Designing a nanobody against a DUF6922 domain

A tryptophan stands out on a largely helical, hydrophobic face of this target, a DUF6922 domain-containing protein from the Microgenomates group. Every structure here is modelled, and every verdict on binding is a prediction drawn from the modelled interface, not a measurement.

Target sequence: MGMVPKRLQAVLWSVGTDKLDLQRDKDYIIHQILAYGRWEDIKWLFSTYGMSQVKDVFVKHPAKDYYPAGFKFVSKILLRVGDALDFQKYDRFAPRVIG

Starting nanobody: QVQLQESGGGLVQPGGSLRLSCAASGDTSNIMGSGWYRQAPGHQRELVAVKDFDGETEYTESVKGRFTISRDNARKMVYLQMNSLKPEDTAVYYCNAQVYRGRTFGNSEDKYWGQGTQVTVSS

Predicted starting complex, target first:
Amino acid sequence: MGMVPKRLQAVLWSVGTDKLDLQRDKDYIIHQILAYGRWEDIKWLFSTYGMSQVKDVFVKHPAKDYYPAGFKFVSKILLRVGDALDFQKYDRFAPRVIG
Amino acid sequence: QVQLQESGGGLVQPGGSLRLSCAASGDTSNIMGSGWYRQAPGHQRELVAVKDFDGETEYTESVKGRFTISRDNARKMVYLQMNSLKPEDTAVYYCNAQVYRGRTFGNSEDKYWGQGTQVTVSS
């Protein structure tokens, strides 16, 4: 499958779905859907990339997209990874330089 | 909201079998997992078996090889086949559903429970 379904546009708001590529934009797609997706979007994610690839991106390529509760849900309940994960790498509101 | 109704409990002799059923109704589209728990008098409710949305299962050690959880998504049913029953399996058995919740400040799950069905194993 080389195209992202148009129905995901609401959760993948940074780029038009006709411009997204499943392989090139994998990290963006996975984090956006894990952080903000509906349940049907989550299921699509697992069917598209597989559980192993989703876990690998989440653990090895963190993104600052998550609220504390969402990070806990994704890491502990949904993916069951991350007793050693540092929430600050995922925290949408972690301290950062603002220019 | 999800409603769960258990059935199939009863009195059975040691070594016997029972099949518990759990019917789910209401807004079932966001169920991410289902399971069975049990509670004996004087004990806390404990996990028996769980099956998540991708088909992975977990069982408490004392029931492995004797109990099997299964699911019929079309009928919105979850089952627990209980074989080789022992007096130690006597308890009220509760069906559980884990339901995905999309929230503004982070996704989460809610848990729903049935009313329970009594299983009694005695001679």

Numbering runs sequentially along each chain, not by an antibody scheme. That tryptophan is target Trp39, initially contacted by the binder's Met32 (CDR1), Phe53 (CDR2) and Tyr100 (CDR3). All mutations are in the binder, each made on the best design so far, called the parent sequence.

Q: What comes of Asp52 to Asn, Thr57 to Ile, Phe105 to Gly and Ser108 to Gly?

A: The calculation favors them, and this becomes the parent sequence. Position 105 gives up its packing on target Tyr67, while the other three remain marginal or out of contact. Binder Phe53 now reaches target Met51 and Leu78, and binder Asn107 adds a hydrogen bond to the target's Leu34 backbone. The glycines may let CDR3 settle differently, but no mutation is isolated.

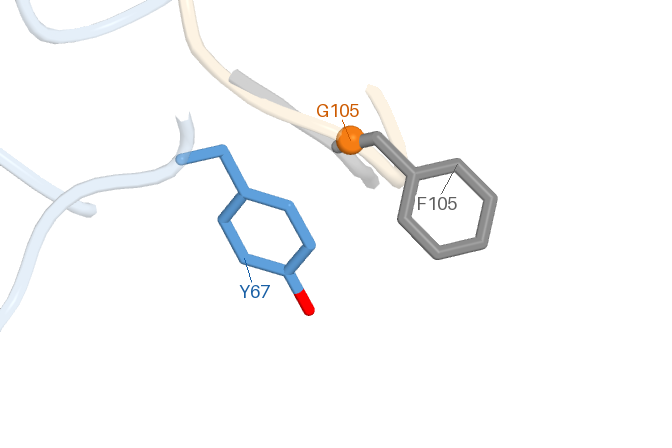
Phe105 to Gly beside target Tyr67, with the old side chain gray, the new one orange and target residues blue. Dashes in these pictures mark polar contacts in a single prediction; the description keeps to bonds found in a majority of the models.

Q: What about Ile31 to Leu, Asn52 to Asp, Gly105 to Arg and Gly106 to Pro?

A: They are strongly disfavored, and no reliable complex emerges. All four positions only graze the target in the parent sequence, so the contacts explain little. Replacing adjacent glycines may restrict the shape of CDR3.

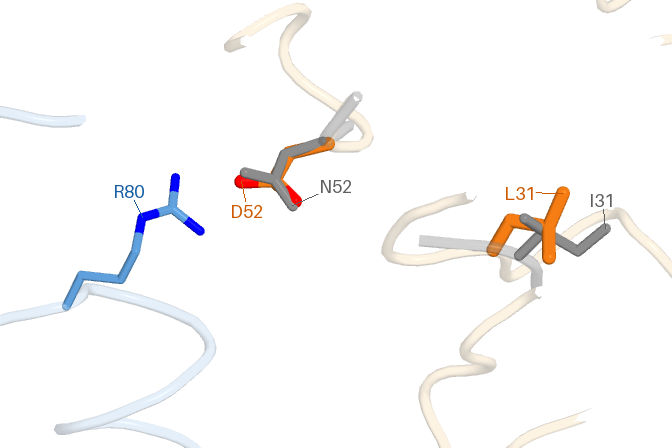
Asn52 to Asp and Ile31 to Leu, overlaid on the parent pose, with target Arg80.

Q: How do Ile31 to Leu, Met32 to Leu, Phe53 to Ile and Glu109 to Asn fare?

A: The calculation heavily disfavors this set and leaves its placement uncertain. In the parent sequence, Phe53 lies against target Trp39, Phe46, Met51 and Leu78, a broad patch that isoleucine may fill poorly. Met32 and Glu109 also contact the target, on Phe73 among others, so the cause could be shared.

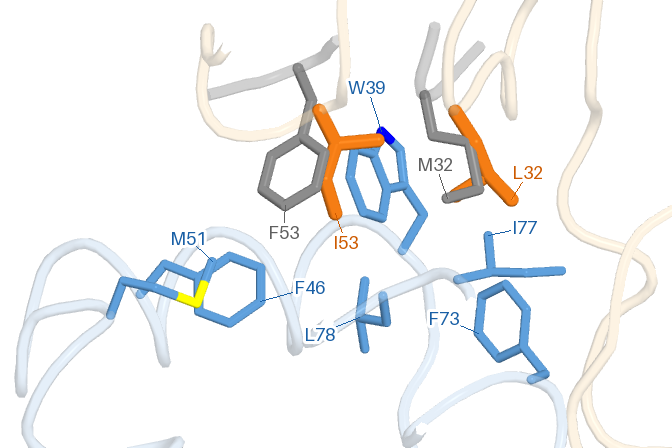
Phe53 to Ile and Met32 to Leu near target Trp39, Phe46, Met51 and Phe73.

Q: And Asn30 to Gly, Met32 to Val, Glu56 to Ser and Gly108 to Asp?

A: This round is disfavored by a wide margin. Val32 keeps methionine's contacts with target Trp39 and Phe73, and Gly30 still just brushes Trp39. Ser56, however, cannot keep the salt bridge to target Arg80. Asp108 makes no lasting contact, and neighboring Asn107 loses target Leu34 and Phe73. The lost bridge and a disturbed CDR3 are both plausible costs.

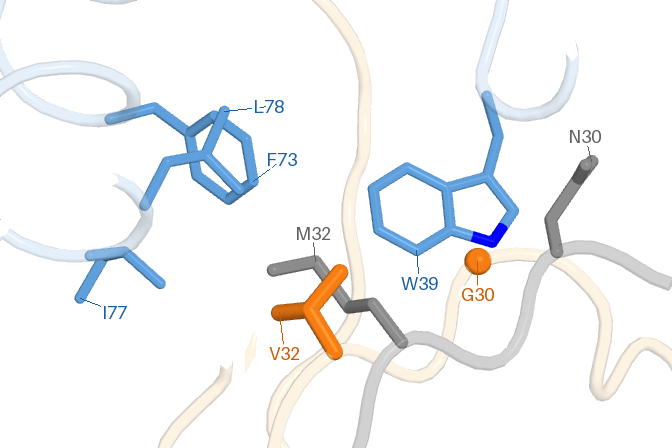
Met32 to Val and Asn30 to Gly near target Trp39 and Phe73.

Q: What happens with Asn52 to Tyr and Phe53 to Asn?

A: The pair is disfavored by the calculation. Tyr52 gains packing on target Arg80. Asn53 keeps target Trp39 and hydrogen-bonds to the Leu78 backbone, but gives up the packing on Phe46, Met51 and Leu78. A small polar group seems a poor substitute for a ring in this greasy patch.

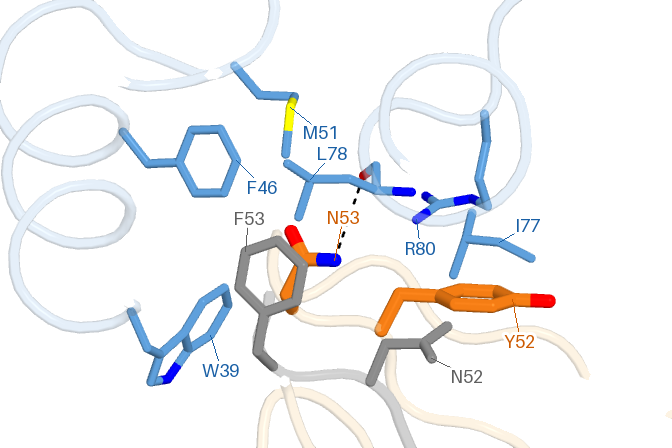
Phe53 to Asn and Asn52 to Tyr with target Trp39, Phe46, Leu78 and Arg80.

Q: What do Ile31 to Thr and Asp54 to Asn do?

A: The calculation is about indifferent, so the parent sequence stays. Position 31 skims target Trp39 either way. Neutral Asn54 loses the salt bridge to target Arg80, but binder Glu58 forms one, perhaps compensating. Phe53 trades target Met51 and Leu78 for Lys43.

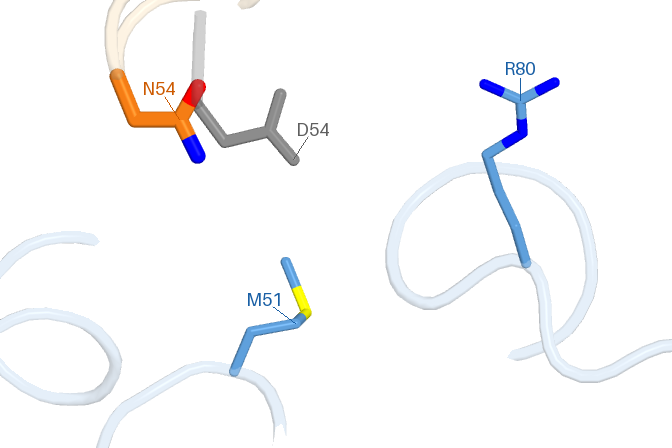
Asp54 to Asn with target Met51 and Arg80.

Q: How does the design take Asn30 to Thr, Phe53 to Leu, Asn107 to Ser and Gly108 to Leu?

A: It is sharply disfavored, with no trustworthy binding pose. The round removes both the Phe53 ring and the asparagine at 107, which hydrogen-bonds to the target backbone at Leu34 and Ala35. Either could matter more than the peripheral changes at 30 and 108.

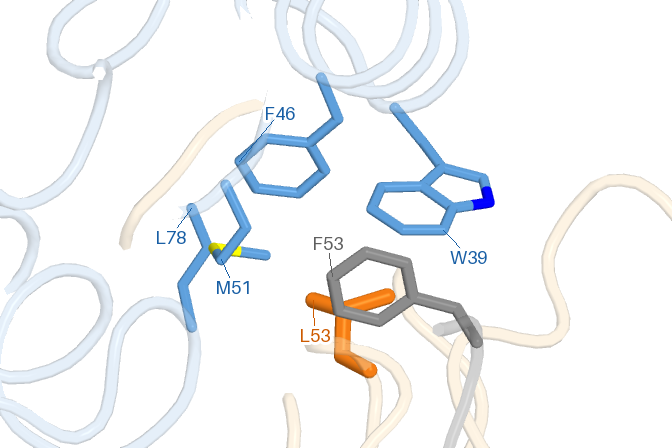
Phe53 to Leu with target Trp39, Phe46, Met51 and Leu78.

Q: What follows from Asp54 to Gln and Tyr100 to Arg?

A: The calculation strongly disfavors them and cannot place the binder with confidence. Tyr100 normally rests on target Arg38, Trp39, Ile42 and Phe73 and hydrogen-bonds to the Gly37 backbone. Arginine would bring positive charge to a mostly nonpolar site beside Arg38. It is the likelier cause, since losing Asp54's charge was tolerated earlier.

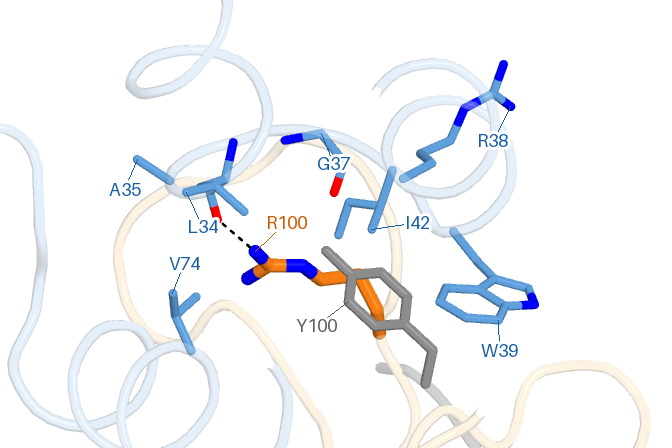
Tyr100 to Arg with target Gly37, Arg38, Trp39 and Ile42.

Q: What about Met32 to Val with Asn107 to Pro?

A: This variant is disfavored. Val32 holds target Trp39 but not Phe73. Pro107 sits against target Ala35 and Phe73 but has no hydrogen-bond donor, and the bonds to the Leu34 and Ala35 backbone disappear, probably at a cost.

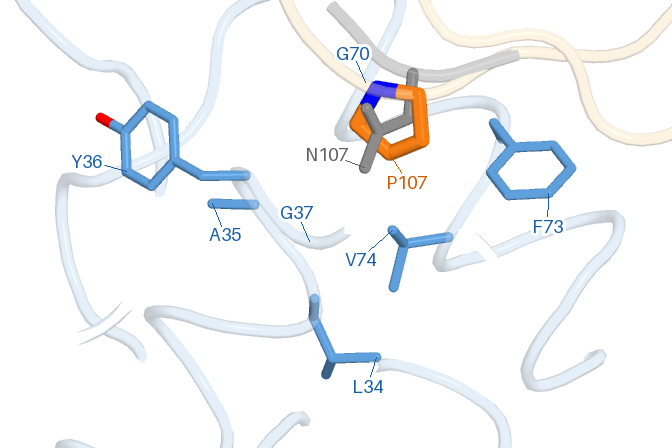
Asn107 to Pro with target Leu34, Ala35 and Phe73.

Q: How do Ser29 to Gly, Asn52 to Asp, Phe53 to Val and Asn107 to Ile turn out?

A: They are heavily disfavored, leaving the complex unresolved. Positions 29 and 52 have only fleeting contacts to lose. Valine is much smaller than Phe53, and isoleucine lacks Asn107's hydrogen-bonding amide, making those two the main suspects.

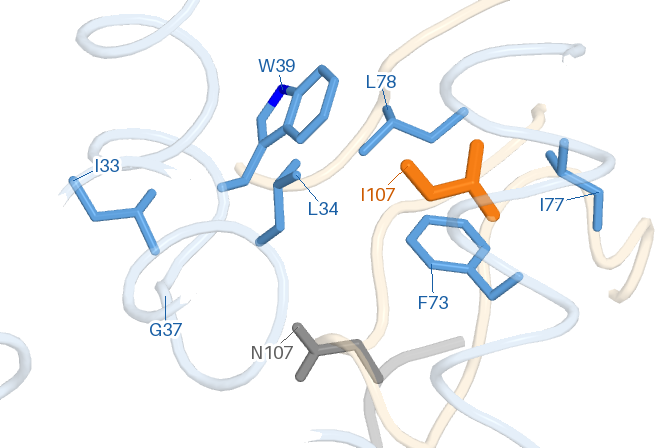
Asn107 to Ile, overlaid on the parent pose, with target Leu34, Gly37 and Phe73.

Q: What of Met32 to Val, Glu56 to Asp, Gln98 to Ile and Gly106 to Asn?

A: Favored by the calculation, this becomes the parent sequence. Ile98 packs on target Ile77, where glutamine made no steady contact and binder Glu109 now lets go. Val32 retains target Trp39 and Phe73, Asp56 keeps the Arg80 salt bridge, and Asn106 stays clear. Binder Asn107 exchanges its target Leu34 and Phe73 contacts for a main-chain hydrogen bond with Gly70. The new hydrophobic contact may help, though it is not tested alone.

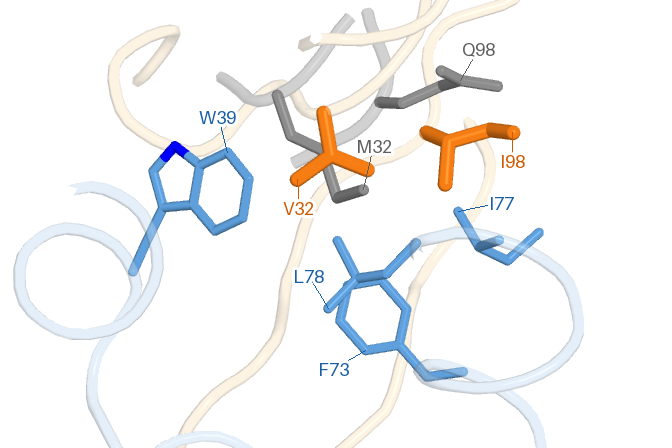
Met32 to Val and Gln98 to Ile with target Trp39, Phe73 and Ile77.

Q: What results from Val32 to Pro, Phe53 to His, Asp56 to Leu and Asn107 to Ser?

A: The calculation disfavors them severely and finds no dependable pose. Together they alter both packing positions 32 and 53 on target Trp39, remove an acid paired with Arg80 and shorten a hydrogen-bonding side chain. Their effects cannot be separated.

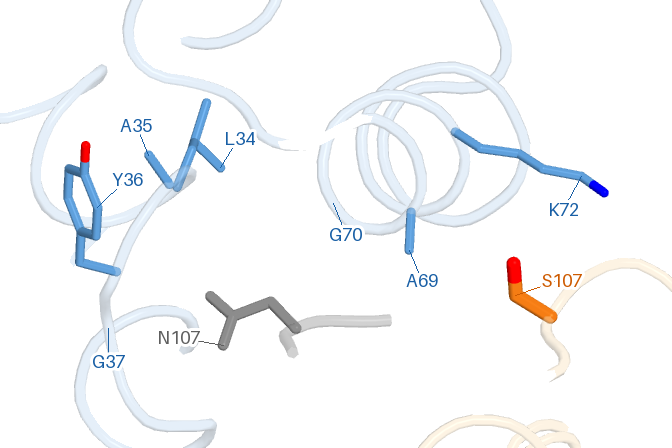
Asn107 to Ser, overlaid on the parent pose, with target Ala35 and Gly70.

Q: And Phe53 to Tyr with Tyr100 to Asn?

A: The pair is strongly disfavored. Tyr53 keeps most of its packing and hydrogen-bonds to the target's Leu78 backbone, though it loses Met51. Asn100 still touches target Trp39 and Phe73 but loses Gly37, Arg38 and Ile42, and binder Ile98 leaves Ile77. The missing ring at 100 is the more probable cause.

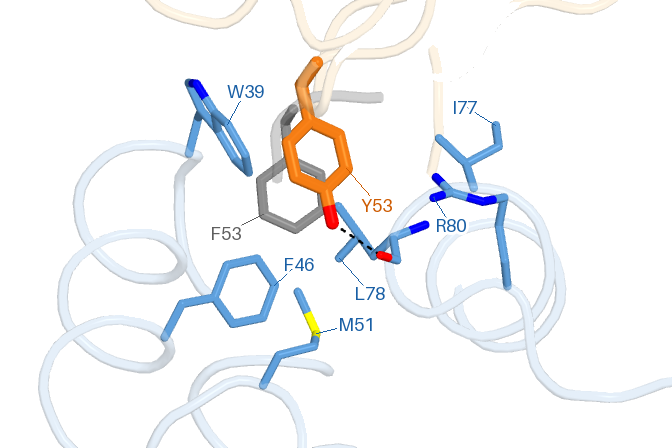
Phe53 to Tyr with target Trp39, Phe46, Met51 and Leu78.

Q: How do Asn30 to Val and Asn107 to His compare with the parent sequence?

A: They are disfavored. Val30 loosens the packing on target Trp39. His107 hydrogen-bonds to the target's Leu34 and Ala35 backbone and packs on Ala35, Gly70 and Phe73. Yet binder Tyr100 loses Gly37 and Arg38, and Ile98 loses Ile77. The bulkier histidine may gain its contacts by displacing the rest of CDR3.

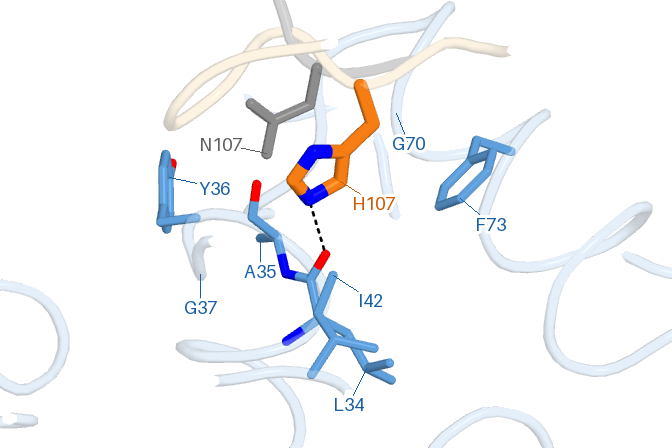
Asn107 to His with target Leu34, Ala35, Gly70 and Phe73.

Q: What is the effect of Asn52 to Phe and Tyr100 to Phe?

A: The calculation favors the pair, which is carried forward. Phe100 loses the hydrogen bond to target Gly37 but keeps Arg38, Trp39, Ile42 and Phe73, suggesting that the ring matters more than the hydroxyl. Binder Asn107 now bonds to Gly37 instead. Phe52 packs on target Arg80 as asparagine did, with a broader face that may suit arginine. Val32 slips off target Phe73, and Phe53 off Met51. Either mutation could supply the gain.

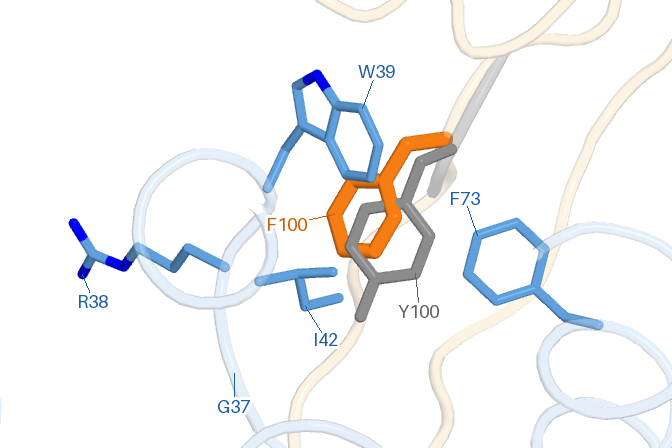
Tyr100 to Phe with target Gly37, Arg38, Trp39, Ile42 and Phe73.

Q: What do Asp56 to Ala and Gly108 to Arg bring?

A: The result is neither favored nor disfavored, and the parent sequence stands. Ala56 loses the salt bridge to target Arg80, while Arg108 packs on target Ala69, which glycine only brushed. These may offset each other, or both may matter little.

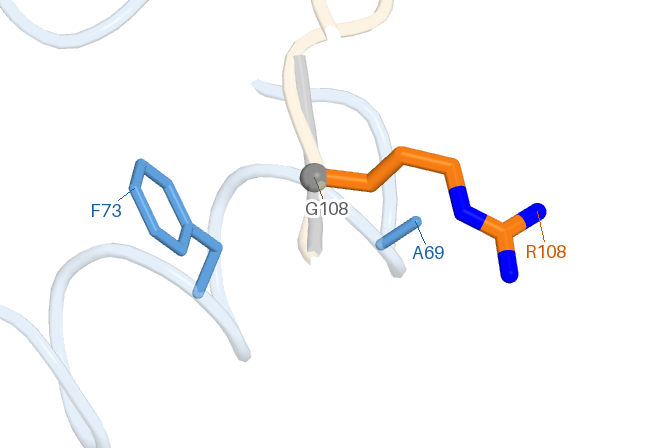
Gly108 to Arg with target Ala69 and Phe73.

The best design is the one that introduces Phe52 and Phe100, built on the two earlier favored rounds. It is strongly favored over the start, and its interface is predicted with confidence.

Final nanobody: QVQLQESGGGLVQPGGSLRLSCAASGDTSNIVGSGWYRQAPGHQRELVAVKFFDGDIEYTESVKGRFTISRDNARKMVYLQMNSLKPEDTAVYYCNAIVFRGRTGNNGEDKYWGQGTQVTVSS

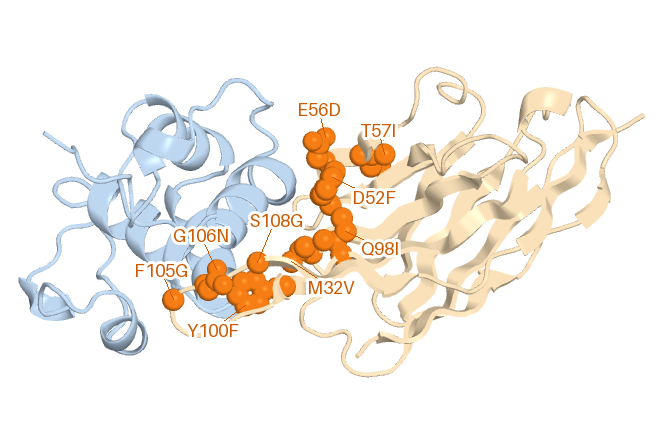
The final complex, with the target pale blue, the binder pale orange and side chains that differ from the start as orange spheres.

For this target, the predictions favor aromatic rings around Trp39: binder Phe53 toward target Phe46 and Leu78, and Phe100 toward Arg38, Ile42 and Phe73. Binder Asn30 and Val32 also rest on Trp39, while Ile98 and Glu109 cover Ile77. At binder 107 they favor asparagine, with hydrogen bonds to the target backbone at Gly37 and Gly70. Target Arg80 suits a ring at binder 52 and nearby acids at 54 and 56, although each acid can be lost in some context without a clear penalty.

The predictions argue against replacing Phe53 or Asn107, putting arginine or asparagine at 100, or adding proline at 32, 106 or 107. Each of these comes with other mutations, so the warnings rest on patterns across rounds.